Researcher: The target is a NUDIX family hydrolase from Erysipelotrichales.

Target sequence: MEKKLDSQLIYDGKIIKLYKDSVLCDNGNKATREVVRHNGGVGILAIVDNKILLVKQFRYPNAITTLEIPAGKLELNENPKECALRELEEETGYSAKDAIKISKFLPTPGYSDEWLYIYQTQDVFKVENPRACDDDEMIEVIALDIDEAYKQVVSGKIFDSKTIIAIMHAYINKRST

Starting minibinder: GIKEALEEELEEVRENIEIFEEMLELVQELMFDDEYDDDDYEDYLDYLEWFIRQIIFGLEEMEQVLQEMIAKLS

In silico complex, binder last:
Amino acid sequence: MEKKLDSQLIYDGKIIKLYKDSVLCDNGNKATREVVRHNGGVGILAIVDNKILLVKQFRYPNAITTLEIPAGKLELNENPKECALRELEEETGYSAKDAIKISKFLPTPGYSDEWLYIYQTQDVFKVENPRACDDDEMIEVIALDIDEAYKQVVSGKIFDSKTIIAIMHAYINKRST
Amino acid sequence: GIKEALEEELEEVRENIEIFEEMLELVQELMFDDEYDDDDYEDYLDYLEWFIRQIIFGLEEMEQVLQEMIAKLS
């Protein structure tokens, strides 16, 4: 267990806040902790005709194109379910009447307080005039058969953590029916 | 109240653990399947098992913290 002794805001960004904290460890020693504060994110598992809706997009930090479930950042005090449905519509043109939280996890607990929530849609339908993505986002929608998506997960072709979890969940549920 | 909120979070954490334990079992089944006995699959399946175990470990530590907090409010 560690007690915070001091906290210094180092960078106040649009997406993240970076802090440098001093802490007292259980052994009596002081340590420095670099902490990223982030509102977290949501991902959404949407299945249409036995195909998982995925998006292909470029991720600047690693300079790679990934295949991921639709996802977005939580705004301060935003309801995660509403965020998930909004991001689904904006990125794929589909929406749903409701969604159920199927998982949450800490993607980077060593330095960030971010939670990721995964929702699964109920009663998916295509929107005729969907809300548009941000104009700096280049997103391609891919519908992938559950079995094929699962094969890409287990072979390492799909490596985004929330997407691995969502596809494995979909495969397990399909296998049980 | 605070206690009820903690109890709801504890239940959610436990349900979440069960989900990841089922995923872990699936990966472990693949590790013993002859179809996935290739070196490329074995290395990646080891990574998937490790990844899922780290998630479960973090959730189990959260479970313990929540149990201790609830016990102090009793």

Modeller: Every structure and binding outcome here is computed, and none has been tested by experiment.

Researcher: True or false: L26M would cost the binder some predicted binding.

Modeller: False; predicted binding holds about level. L26, in the binder's first helix, rests against the target's Y150, Y171 and I172. Methionine, similarly hydrophobic, keeps those and reaches M168, while binder Y44 gains a hydrogen bond to the backbone of target V153. These additions bring no clear benefit, so the starting design remains our template.

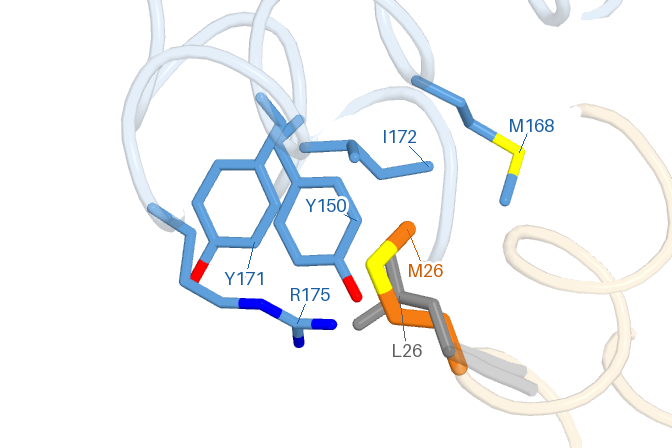
L26M beside target Y150, M168, Y171, I172 and R175, with the old side chain gray, the new one orange and target residues blue. Dashes in these pictures mark polar contacts in a single prediction; the description keeps to bonds found in a majority of the models.

Researcher: With E9V, is binding tightened or loosened?

Modeller: Loosened, going by the prediction. E9, in the first helix, only grazes the target's K104. Valine has no confidently modelled placement, so the cause is uncertain, though losing a negative charge near lysine may matter. We keep E9.

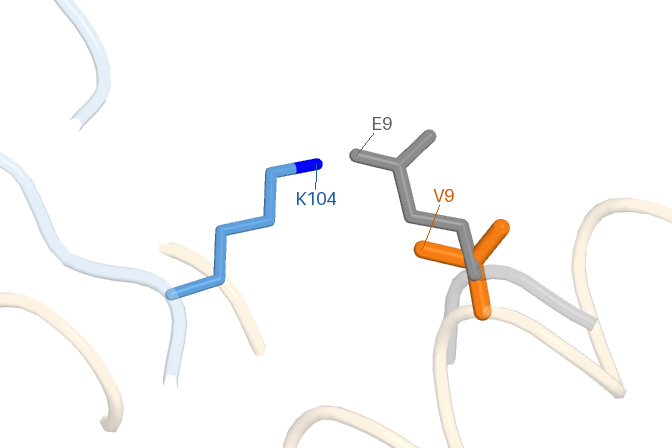
E9V with target K104.

Researcher: I'm worried Y44N might wreck binding. Should I be?

Modeller: No, it is predicted to enhance it greatly. Y44, in the binder's second helix, lies against G156 in a target loop. Asparagine touches both S155 and G156 and hydrogen-bonds to the target backbone at V153 and V154. Binder L48 also gains contact with V153. A short amide seems better suited to this exposed backbone than a bulky ring. This mutant becomes the template.

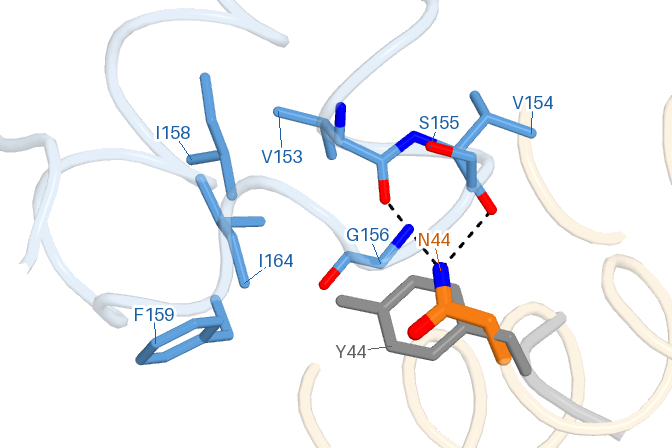
Y44N among target V153, V154, S155, G156, I158, F159 and I164.

Researcher: In what direction, if any, would E29S move binding?

Modeller: Predicted binding stays about where it is. E29, in the first helix, forms a salt bridge with the target's R175, whereas serine makes no lasting contact. That charge pair appears dispensable, but removing it gains nothing, so E29 stays.

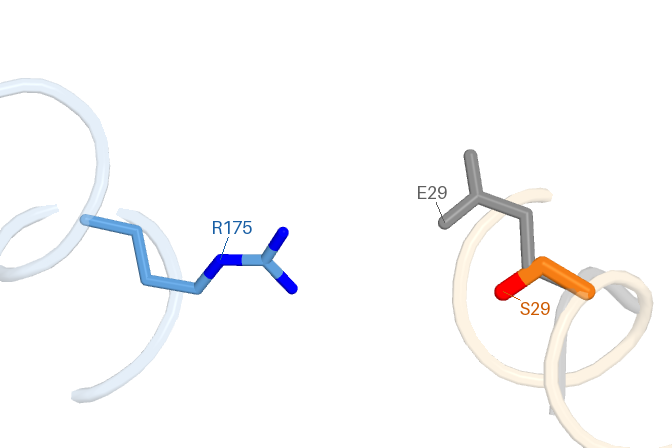
E29S with target R175.

Researcher: True or false: E9Y would give up some binding.

Modeller: True, the model expects a loss. In the current template, E9 forms a salt bridge with target K104. Tyrosine leans on that lysine and hydrogen-bonds to it, but a neutral ring apparently cannot stand in for the charge. The template is unchanged.

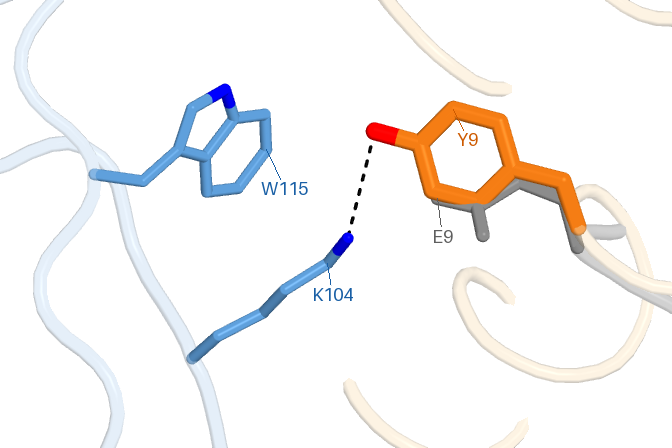
E9Y near target K104 and W115.

Researcher: Does F20Q tighten or loosen binding?

Modeller: It loosens it in the model. F20, in the first helix, sits against I165 on a target helix. Glutamine only brushes I165 and S103, and its polar amide is probably a poor cover for the nonpolar isoleucine. We keep F20.

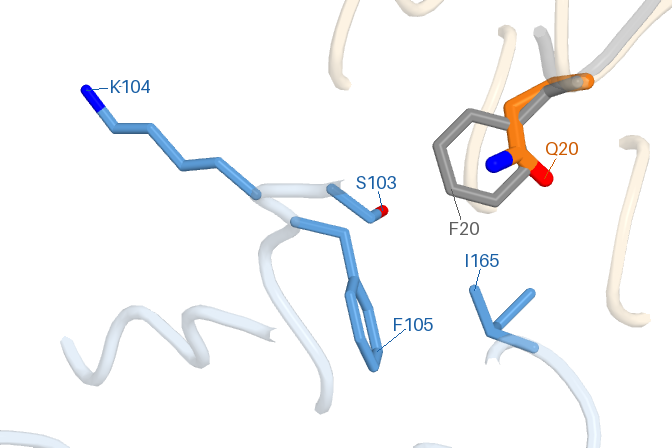
F20Q beside target S103, K104, F105 and I165.

Researcher: Should I worry about E12V harming binding?

Modeller: Yes, binding is predicted to worsen. E12, in the first helix, forms a salt bridge with K101 on a target strand. Short, uncharged valine scarcely reaches that lysine, which suggests this charge pair matters more than the one with R175. E12 stays.

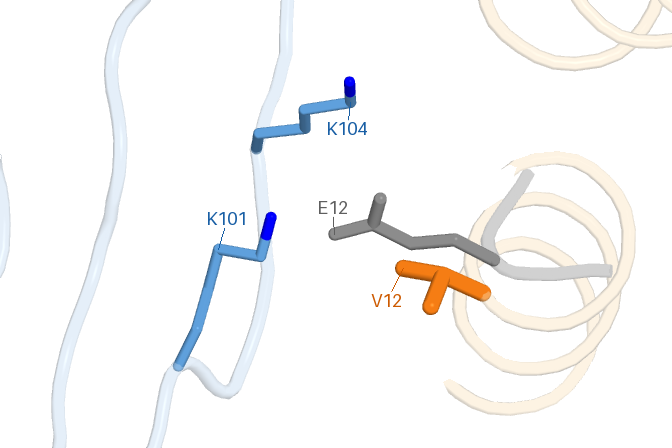
E12V with target K101 and K104.

Researcher: Which way, if at all, would L48F move binding?

Modeller: Sharply downward, by the prediction. L48, in the second helix, nestles against the target's V153 and I164. The ring may be too bulky there, but the model cannot place it reliably, so crowding is only a guess. We retain leucine.

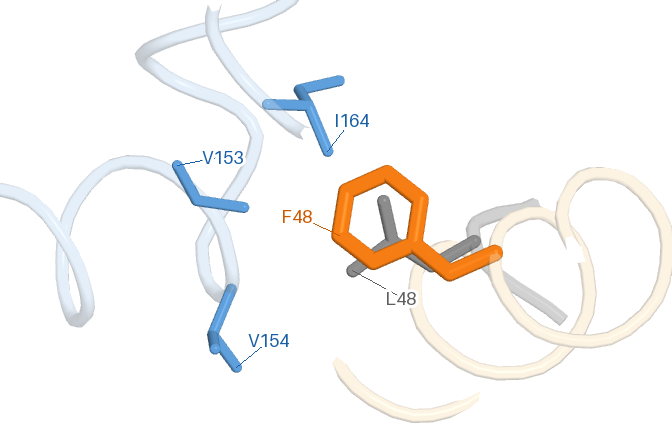
L48F beside target V153, V154 and I164.

Researcher: True or false: M62Y would cost some binding.

Modeller: False; it gains predicted binding. Methionine and tyrosine at this second-helix position both contact W115 on a target strand. A broad ring may fit tryptophan better, and binder F20 also picks up target F105, so the benefit could be partly indirect. M62Y joins Y44N in the template.

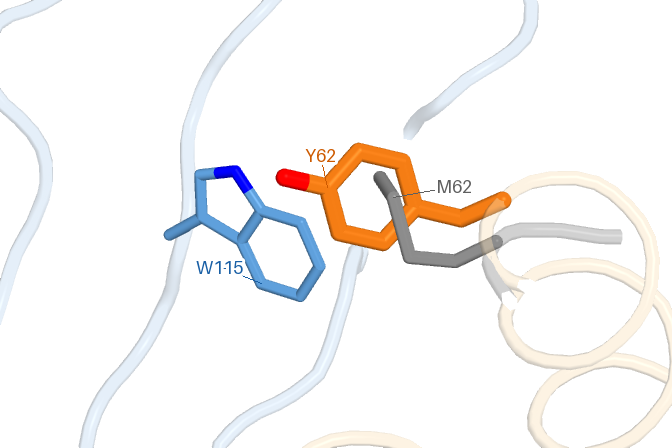
M62Y with target W115.

Researcher: With I52F, is binding tighter or looser?

Modeller: Tighter, as modelled. I52, in the second helix, touches the target's M168. Phenylalanine keeps that contact and extends to I164, presumably covering more of the helix's hydrophobic face. The template now includes I52F.

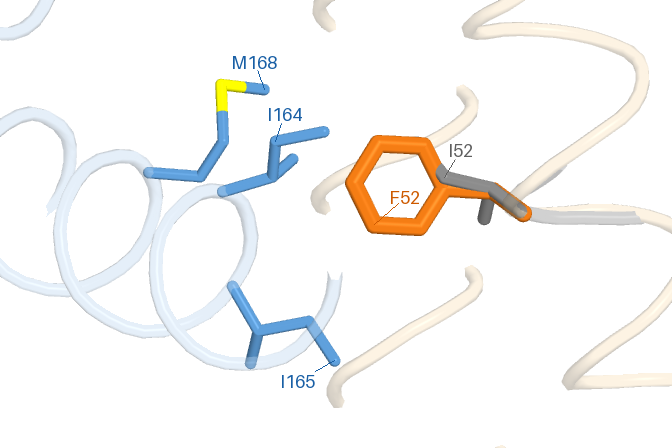
I52F beside target I164, I165 and M168.

Researcher: I'm concerned F51M next door might spoil binding. Should I be?

Modeller: No, it leaves predicted binding much the same. Binder F51 lies across target S161, I164 and I165. Methionine loses I165 but holds the other two, so a flexible hydrophobic chain seems adequate. With no clear gain, F51 stays.

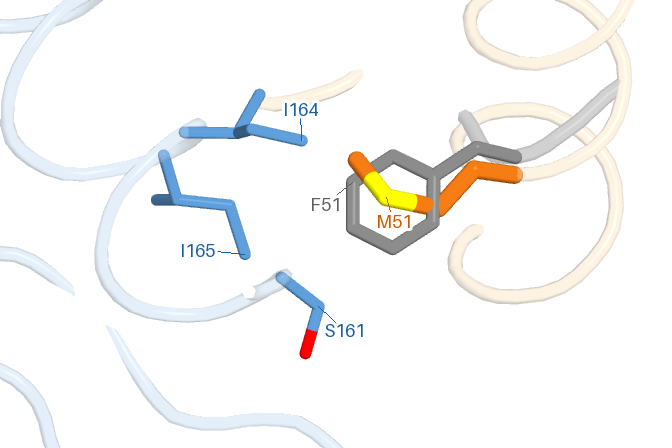
F51M beside target S161, I164 and I165.

Researcher: Where would F52V take binding?

Modeller: Downward, the model says. F52 spans the target's I164 and M168, while valine has no consistent target contact. Binder L26 also loses the contact it now has with M168. Together with isoleucine's result, this suggests the position needs reach as well as hydrophobicity. We keep F52.

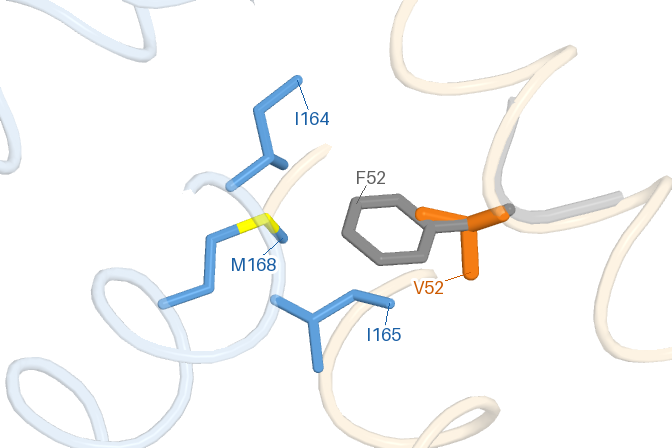
F52V beside target I164, I165 and M168.

Researcher: True or false: Y62T would sacrifice some binding.

Modeller: True, predicted binding falls. Threonine still touches target W115, just as tyrosine does, so the contacts alone don't explain the drop. Tyrosine's advantage over both threonine and methionine may come from its flat aromatic surface. Y62 stays.

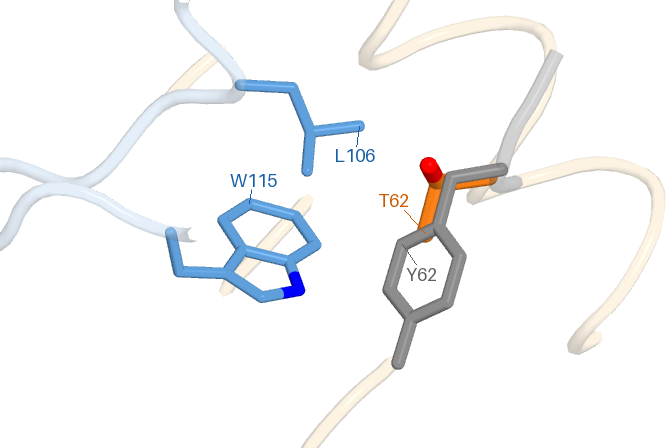
Y62T near target L106 and W115.

Researcher: Is binding tightened or loosened by F20W?

Modeller: Greatly loosened, according to the prediction. F20 now contacts target S103, F105 and I165. Tryptophan keeps the latter two and hydrogen-bonds to S103. However, binder N16 loses both its contact with S103 and its hydrogen bond to the K104 backbone, and binder N44 leaves target G156. The larger ring may nudge the binder out of position. F20 remains.

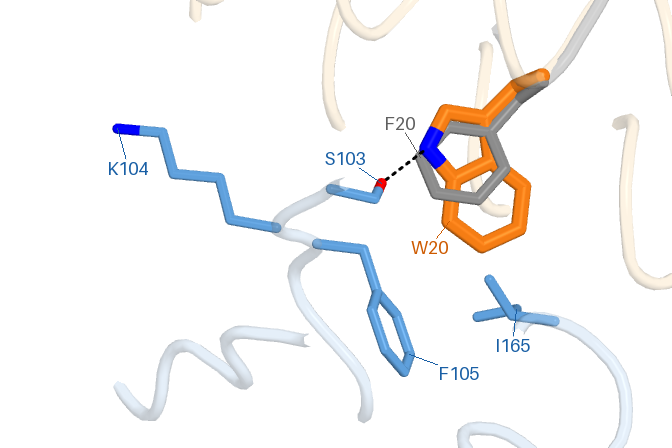
F20W beside target S103, K104, F105 and I165.

Researcher: Should I worry about E9Y now that the template carries Y62 and F52?

Modeller: Yes, binding is again expected to weaken. The salt bridge from E9 to target K104 disappears, and this time tyrosine finds no stable contact. Both neutral residues tried here fare worse than glutamate, pointing to a role for its charge. We keep E9.

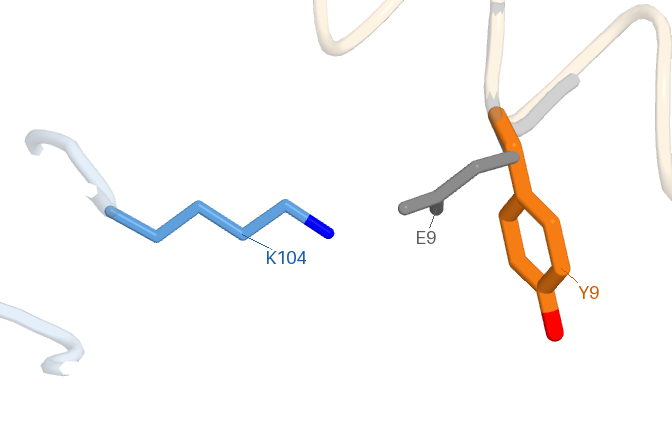
E9Y with target K104.

Researcher: Which design comes out best overall?

Modeller: The Y44N/I52F/M62Y mutant, which has a confidently modelled interface and far better predicted binding than the start.

Final sequence: GIKEALEEELEEVRENIEIFEEMLELVQELMFDDEYDDDDYEDNLDYLEWFFRQIIFGLEEYEQVLQEMIAKLS

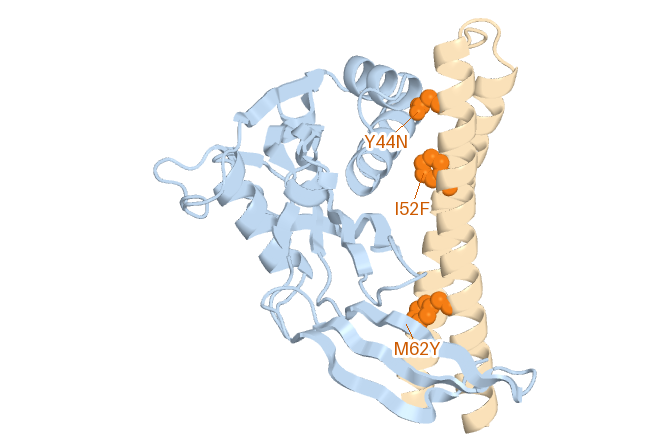
The whole final complex, with the target pale blue, the binder pale orange and side chains that differ from the start as orange spheres.

Researcher: What does this target want from a binder?

Modeller: The predictions favor closely fitted hydrophobic side chains over the target's I164, I165 and M168. That means phenylalanine at binder positions 20 and 52, leucine at 48, and phenylalanine or methionine at 51. Leucine or methionine at 26 covers target Y150, Y171 and I172, and tyrosine at 62 suits target W115.

They also favor specific polar partners: asparagine at binder 44 for the target's V153 and V154 backbone, and glutamates at 9 and 12 for its K104 and K101. Binder N16 hydrogen-bonds to the K104 backbone, though it has no replacement of its own to compare. The salt bridge from binder E29 looks optional.

The predictions argue against removing the charges at binder 9 or 12, putting glutamine at 20, or shrinking 52 or 62. Above all, they warn against adding bulk at 20 or 48, even though a larger ring helps at 52.